Biochemist: The target is a cyclase/dehydrase from Actinomycetota, possibly just one domain of it.

Target sequence: MIEIERVGRVNAPISDVWTVVSDANRAPDWFSFADRTDVIEGTGVGQRRTQHGRWDGKRSEIDQEIIEFIPDKLIAWKHTAERLNGKPAPVYSSSSVFRIELEPDGDATIVRLRTLQQPADTLRKIAMKLFGTRDITRRMEDSLHRLRSAVDGS

Starting nanobody, numbered sequentially along the chain: QVQLQESGGGLVMTGGSLRLSCAVSGRTDSLGIMAWFRQAPGKEREFVSGMFVAVGVTYSADSVKDRFTISRDKTKNTVYLQMNSLKPEDTAVYYCAARRGRSGFDPDDPDDYDYWGQGTQVTVSS

Predicted starting complex, target first:
Amino acid sequence: MIEIERVGRVNAPISDVWTVVSDANRAPDWFSFADRTDVIEGTGVGQRRTQHGRWDGKRSEIDQEIIEFIPDKLIAWKHTAERLNGKPAPVYSSSSVFRIELEPDGDATIVRLRTLQQPADTLRKIAMKLFGTRDITRRMEDSLHRLRSAVDGS
Amino acid sequence: QVQLQESGGGLVMTGGSLRLSCAVSGRTDSLGIMAWFRQAPGKEREFVSGMFVAVGVTYSADSVKDRFTISRDKTKNTVYLQMNSLKPEDTAVYYCAARRGRSGFDPDDPDDYDYWGQGTQVTVSS
């Protein structure tokens, strides 16, 4: 299990932050993993989404299912399928989960971004540690930065 | 950019050994993975052996893992493939390939490699 985490403070009430991070349509405003996230069906736990972005110069599509949804506190999803340039991506993880955790800090909010990935084998684990960690970390830090502005403009 | 040049191919008898070399030049500081591929007549290019450059960890196709060893000489900027216990089915053009360090990759997919040599012929006779 490989876990990557970044924490940031957003100077806004927790309900304002929740409105942004829980809404798939707001992903382009702050979430540096996504150019767009489409809701396919459902609400709360069981909601299905497709995240569109770019990875390694290729168009990325990630099908997602919300597995935790606690208003003002937690949203998490698992990856159910991945495509690169429209083709099924090679399997490199047996499971992938992304979590957004919120905690109040006075009038502000502490935002925790976490990825949890189980590598499919030892080779994929080495590649993820060598080449994957820095890119994910950079996207998390950029997302936390953009979130501060996205909440202000909401 | 990066240039790769293979050498050391030739004719060898079944059971014999051969060492291939890949001279690496150009902007090599961005390379994350070096690998050998091969292509037999009438077949698709297939993965043979690879190495994570920064840590020296190697991996090989199951068909060759007990017989072939990839290695690197940092001082000569050269990658090698030591091939032992050669069989007629090892007959192929062998290619050196290199790839920048990126988060997503499929080590067996030739399309994930950025730079290729021209190839060197290995022929294993009975």
């Amino acid at each position: 299990m490989i876990e990557i985490e970044r924490v940031g403070r957003v100077n806004a009430p927790i309900s304002d932050v929740w409105t942004v991070v829980s809404d798939a349509n707001r992903a382009p405003d702050w979430f540096s993993f996504a150019d767009r996230t489409d809701v396919i069906e459902g609400t709360g736990v069981g909601q299905r989404r497709t995240q569109h972005g770019r990875w390694d110069g290729k168009r990325s599509e990630i099908d997602q299912e919300i597995i935790e949804f606690i208003p003002d506190k937690l949203i998490a999803w698992k990856h159910t399928a991945e495509r690169l340039n429209g083709k099924p991506a090679p399997v490199y993880s047996s499971s992938s989960v992304f979590r957004i955790e919120l905690e109040p800090d006075g009038d502000a909010t502490i935002v925790r971004l976490r990825t949890l990935q189980q590598p499919a084998d030892t080779l994929r684990k080495i590649a993820m540690k060598l080449f994957g960690t820095r890119d994910i970390t950079r996207r998390m830090e950029d997302s936390l930065h953009r979130l501060r502005s996205a909440v202000d403009g909401s | 950019q990066v240039q790769l040049q293979e050498s050391g191919g030739g004719l060898v008898m079944t059971g014999g050994s051969l060492r291939l070399s890949c001279a690496v030049s150009g902007r090599t500081d961005s390379l994350g993975i070096m690998a050998w591929f091969r292509q037999a007549p009438g077949k698709e290019r297939e993965f043979v052996s690879g190495m994570f450059v920064a840590v020296g960890v190697t991996y090989s196709a199951d068909s060759v893992k007990d017989r072939f060893t990839i290695s690197r000489d940092k001082t000569k900027n050269t990658v090698y493939l030591q091939m032992n216990s050669l069989k007629p089915e090892d007959t192929a053009v062998y290619y050196c390939a290199a790839r920048r360090g990126r988060s997503g990759f499929d080590p067996d997919d030739p399309d994930d490699y950025d730079y290729w040599g021209q190839g060197t012929q290995v022929t294993v006779s009975s």

Structural biologist: All structures and binding outcomes here are computational predictions, and none has been measured.

Biochemist: What does F52S do? The binder's Phe52, in CDR2, rests against the target's helical residues Leu123, Ile126, Ala127, Leu130 and Phe131.

Structural biologist: Predicted affinity is far lower, and no reliable pose emerges. A small, polar serine probably leaves that hydrophobic surface uncovered. The starting sequence remains the working design.

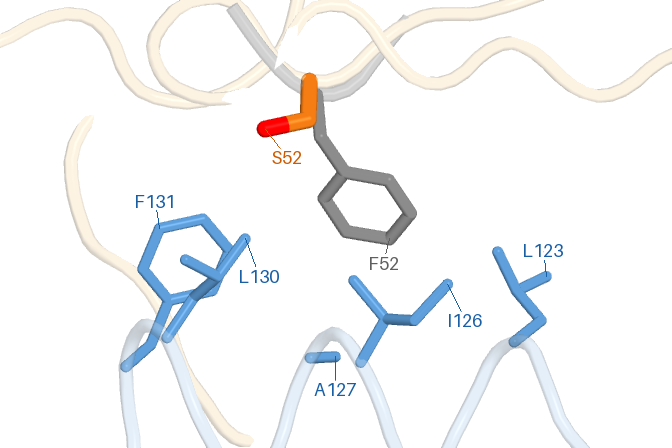
F52S overlaid on the earlier pose, with the old side chain gray, the new one orange, and target residues including Leu123 and Phe131 blue. Each close-up shows one of several predicted models, with close polar atoms joined by dashes; the description keeps to bonds found in a majority of the models.

Biochemist: And F52V with G101Y, where the binder's Gly101 in CDR3 grazes the target's Phe131?

Structural biologist: This design is predicted to bind much worse, with its placement uncertain. Valine is hydrophobic but may lack the ring's reach, though tyrosine could also be responsible.

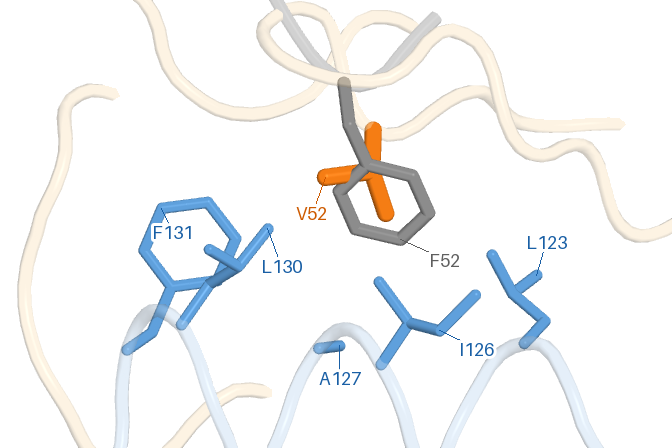
F52V beside target Leu123, Ile126, Ala127, Leu130 and Phe131.

Biochemist: Next come I33G and Y59A. The binder's Ile33 in CDR1 touches the target's Phe131, and its Tyr59 in CDR2 touches Leu123.

Structural biologist: The pair is computed to be very unfavorable, and the binder finds no clear position. Both mutations strip away side chain atoms, presumably costing hydrophobic packing.

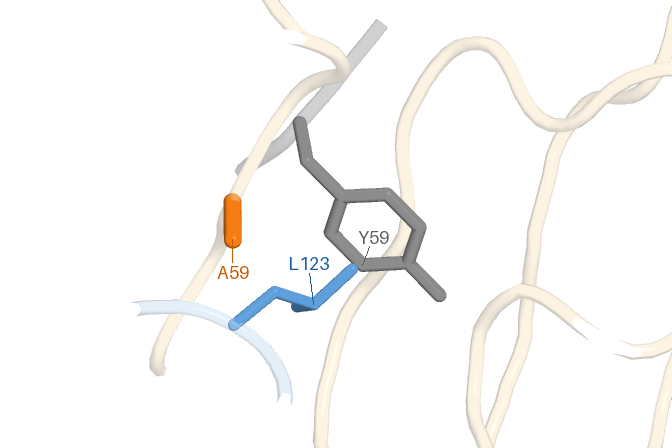
Y59A beside target Leu123.

Biochemist: What about F52V with S103F? The binder's Ser103, in CDR3, brushes the target's Trp55, Phe131, Gly132 and Asp135.

Structural biologist: That is expected to be a far weaker binder, with no dependable pose. Losing Phe52 may be enough to explain it, so we learn little about position 103.

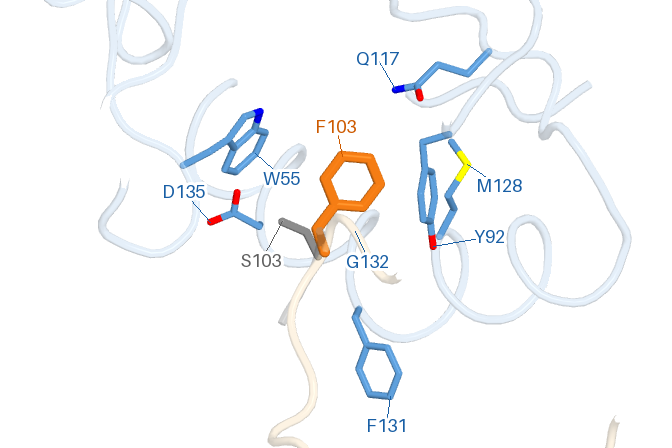
S103F among target residues including Trp55, Tyr92, Met128 and Phe131.

Biochemist: How about D108L and D112E in CDR3? The binder's Asp108 has no consistent partner, while Asp112 forms a salt bridge with the target's Lys58.

Structural biologist: Predicted affinity is lower, and the pose is uncertain. Glutamate keeps the charge but may misplace it, or leucine may disturb the loop.

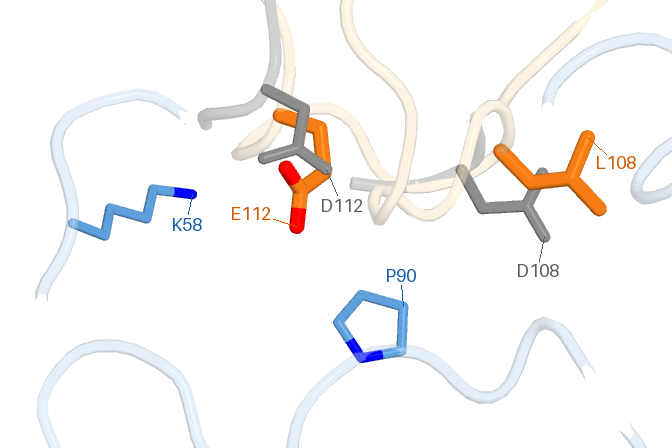
D112E and D108L with target Lys58 and Pro90.

Biochemist: Now V57F and R102Y. The binder's Val57 in CDR2 skims the target's Ile126, and Arg102 in CDR3 lies against Asp56, forming a salt bridge.

Structural biologist: The design is far inferior by the score and lacks a trustworthy pose. Tyrosine cannot supply arginine's positive charge, a plausible cause, although V57F is untested alone.

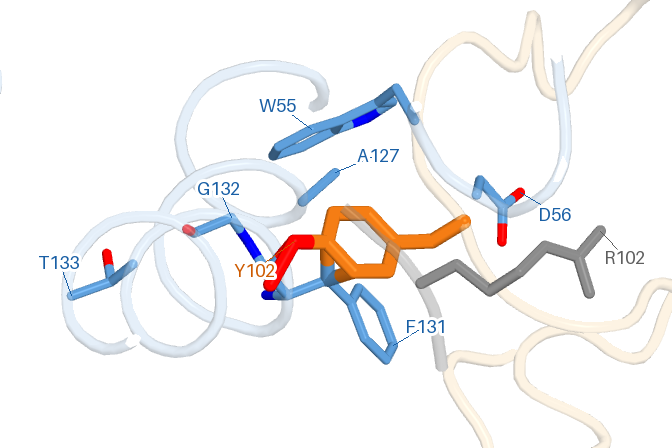
R102Y near target residues including Trp55, Asp56 and Phe131.

Biochemist: Back at the binder's Phe52, on the target's hydrophobic helix, what does F52N give?

Structural biologist: It is predicted to bind far worse, with no settled placement. Like serine, asparagine seems a poor substitute for a broad nonpolar ring.

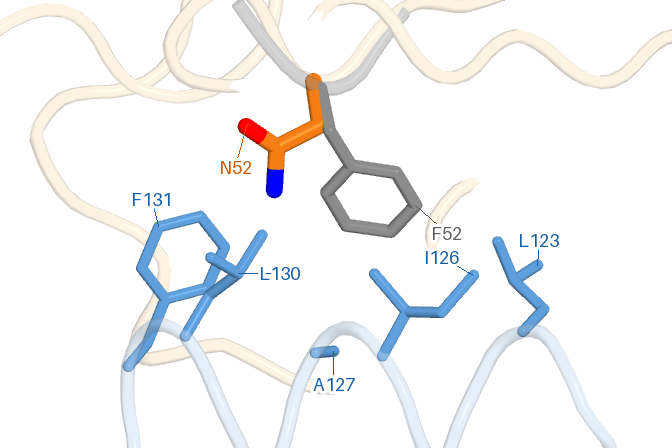
F52N overlaid on the earlier pose, with target Leu123, Ile126, Ala127, Leu130 and Phe131.

Biochemist: And V55G with Y59F? These CDR2 residues contact the target's Leu130 and Leu123, respectively.

Structural biologist: Together they are computed to be strongly unfavorable, leaving the pose unresolved. Glycine gives up valine's packing and may loosen the loop, but tyrosine's lost hydroxyl could matter too.

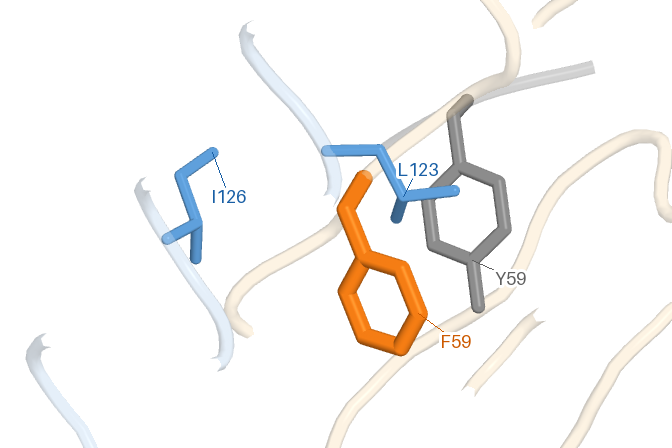
Y59F beside target Leu123 and Ile126.

Biochemist: What if G101M joins R102Y, replacing the glycine near the target's Phe131 and the arginine paired with Asp56?

Structural biologist: Predicted affinity falls sharply, and no convincing complex forms. The salt bridge is again impossible, and methionine may crowd the loop.

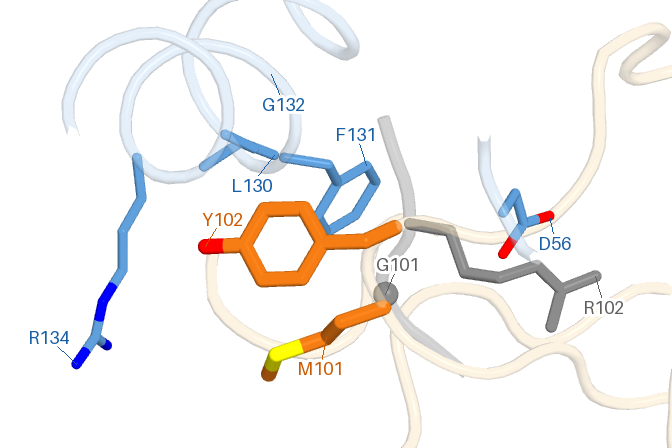
R102Y and G101M overlaid on the earlier pose, near target Asp56, Leu130 and Phe131.

Biochemist: Then I33R with S103F, where both original binder residues touch the target's Phe131, the serine only lightly?

Structural biologist: We expect a much weaker binder, and its position is unclear. Arginine puts a charge at a hydrophobic contact, which may be the problem. Phenylalanine's own effect stays unknown.

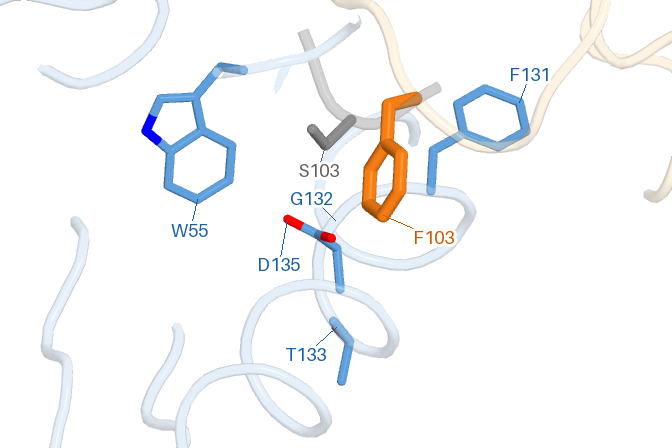
S103F overlaid on the earlier pose, near target Trp55, Phe131, Gly132 and Asp135.

Biochemist: What of F105Q and P107Y in CDR3? The binder's Phe105 sits against the target's Ala127, and Pro107 against Leu123.

Structural biologist: The design is predicted to bind much worse, without a reliable pose. Glutamine may forfeit useful nonpolar contact, but I cannot separate that from the proline replacement.

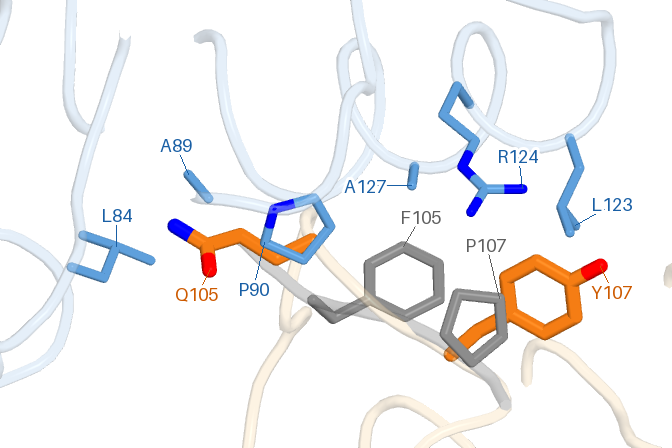
F105Q and P107Y overlaid on the earlier pose, near target Pro90, Leu123, Arg124 and Ala127.

Biochemist: And R102N alone, at the salt bridge to the target's Asp56?

Structural biologist: Predicted affinity is far lower, with no firm placement. This isolates the binder's Arg102 and suggests that its charge, its length or both are needed.

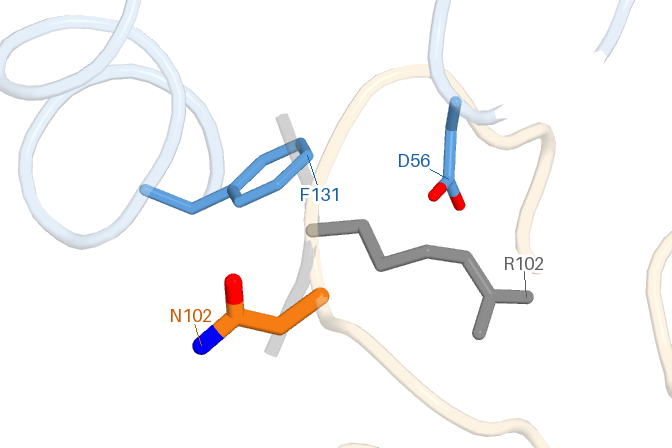
R102N with target Asp56 and Phe131.

Biochemist: How do G32W in CDR1 and G101W in CDR3 fare? Both glycines just reach the target's Phe131.

Structural biologist: They are computed to be highly unfavorable together, and the pose is doubtful. There may be no room for tryptophan, or the loops may need glycine's flexibility.

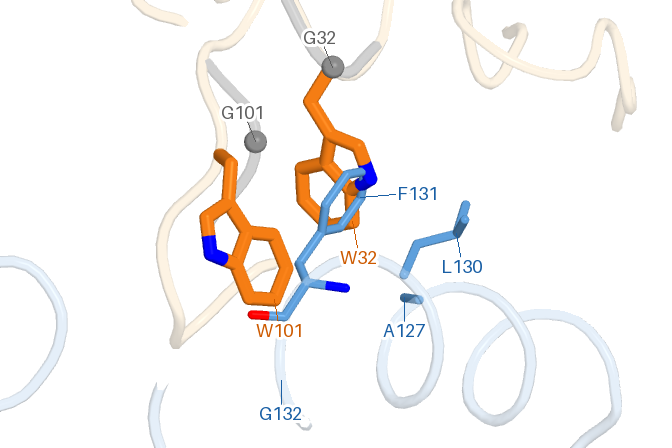
G101W and G32W overlaid on the earlier pose, near target Ala127, Leu130, Phe131 and Gly132.

Biochemist: What about S103M alone, replacing the serine that brushes the target's Trp55, Phe131, Gly132 and Asp135?

Structural biologist: It is predicted to bind better and becomes the working design. Met103 nestles against the target's Trp55, Tyr92, Met128, Gly132 and Ile136, probably filling hydrophobic space that serine leaves empty.

The pose also shifts. The binder's Arg100 gains a salt bridge to Asp56, and Phe105 makes a backbone-to-backbone hydrogen bond with Val91. However, its Arg102 approaches the like-charged Lys58, and Pro107 leaves Leu123.

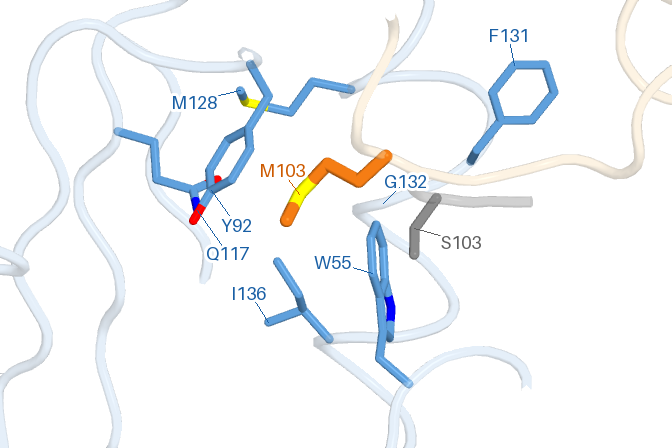
S103M among target residues including Trp55, Tyr92, Met128 and Ile136.

Biochemist: On that background, what about G101I and D112Q? The binder's Gly101 grazes the target's Phe131, and Asp112 now just brushes Pro90.

Structural biologist: This is expected to be a far weaker binder than the working design, with no credible pose. Every replacement of Gly101 accompanies a loss, hinting at tight space, but none comes alone.

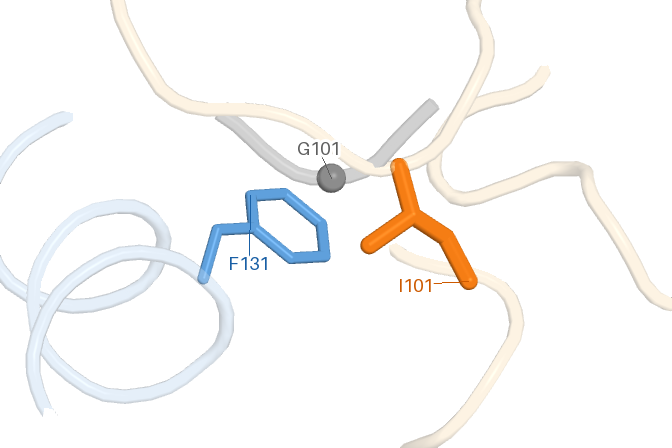
G101I beside target Phe131.

Biochemist: Next are D106Q and P107F. The binder's Asp106 touches the target's Pro90, hydrogen-bonds to the Val91 backbone and forms a salt bridge with Arg124, which Pro107 only skims.

Structural biologist: Predicted affinity is higher, so both enter the working design. Gln106 keeps only the Pro90 contact, while Phe107 lies against the target's Tyr92, Leu123 and Arg124. That packing may outweigh the lost polar bonds, though neither mutation is isolated.

Elsewhere, the binder's Met103 adds contact with Ala127 and Phe131, and the Phe105 backbone bonds to Tyr92 instead of Val91. Its Arg100 loses the bridge to Asp56, and Arg102 is no longer close to Lys58.

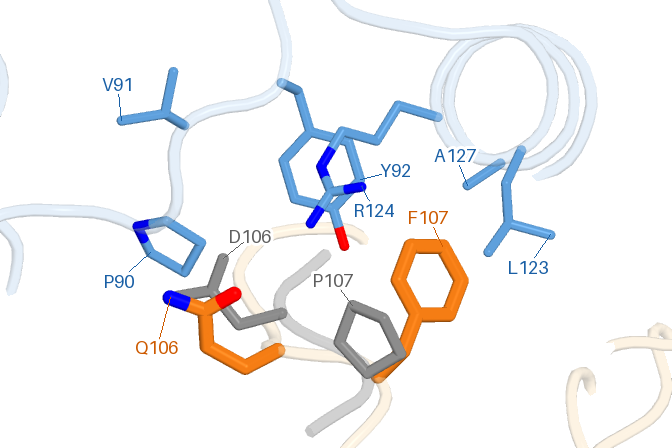
D106Q and P107F near target Pro90, Tyr92, Leu123 and Arg124.

Biochemist: And M103G with Q106D? The binder's Met103 now contacts the target's Tyr92, Ala127, Met128, Phe131 and Gly132, and Gln106 touches Pro90.

Structural biologist: The design is inferior by the score, so neither is kept. Gly103 merely grazes Trp55 and Phe131, and Asp106 touches Pro90 without recovering its salt bridge. Lost methionine packing is the likelier cause.

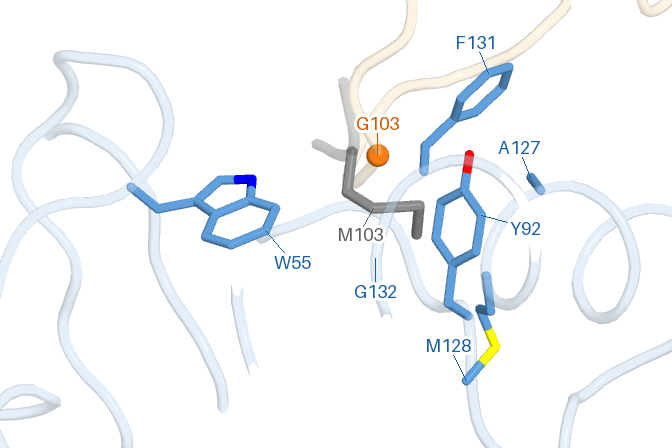
M103G among target residues including Trp55, Tyr92, Met128 and Phe131.

Biochemist: What about V55I with G104F? The binder's Val55 rests on the target's Leu130, and Gly104 in CDR3 lightly touches Lys58, Leu84 and Pro90.

Structural biologist: This is expected to be a stronger binder, and both are carried forward. Ile55 keeps the Leu130 contact, Phe104 settles against the target's Trp55, Leu84, Pro90 and Tyr92, and the binder's Phe105 regains Ala127. The new ring plausibly covers exposed hydrophobic surface, though isoleucine may contribute.

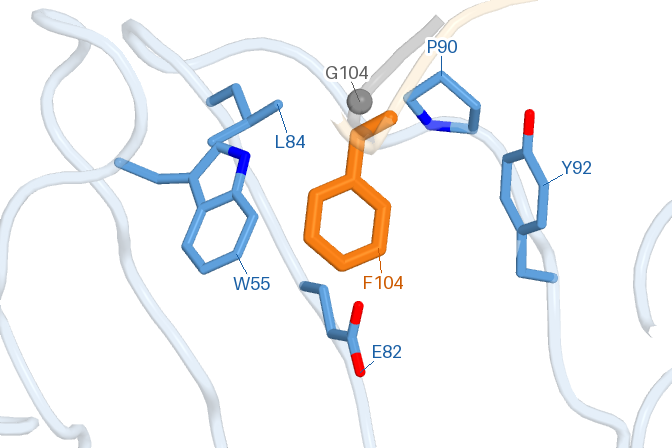
G104F among target Trp55, Glu82, Leu84, Pro90 and Tyr92.

Biochemist: Which design is best overall?

Structural biologist: That last one, with V55I, S103M, G104F, D106Q and P107F. It is predicted to bind far better than the start, with a confidently modelled interface.

Final sequence: QVQLQESGGGLVMTGGSLRLSCAVSGRTDSLGIMAWFRQAPGKEREFVSGMFVAIGVTYSADSVKDRFTISRDKTKNTVYLQMNSLKPEDTAVYYCAARRGRMFFQFDDPDDYDYWGQGTQVTVSS

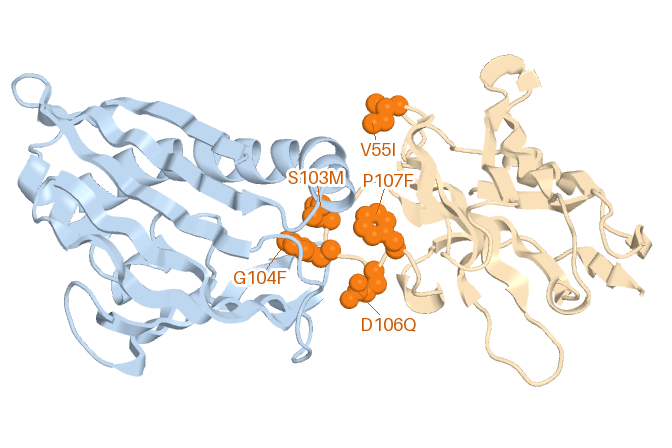
The final complex, with the target pale blue, the binder pale orange and the changed side chains as orange spheres.

Biochemist: So what does this target want from a binder?

Structural biologist: The predictions favor broad hydrophobic coverage. On the target's helical face from Leu123 to Phe131, they favor the binder's aromatic Phe52, flanked by Ile33, Ile55 and Tyr59. In CDR3, they favor flexible, nonpolar methionine at 103 and phenylalanines at 104, 105 and 107, extending coverage to the target's Trp55, Leu84, Pro90 and Tyr92, with Gln106 also on Pro90. The evidence for those rings comes only from paired mutations.

The target's Asp56 appears to want positive charge, which the binder's Arg102 supplies, joined by Arg100 in the final model. The predictions argue against small or polar residues at 52 and against replacing Arg102 with a neutral residue. More tentatively, they discourage enlarging Gly101 or trimming the side chains at 33, 55, 59 and 103.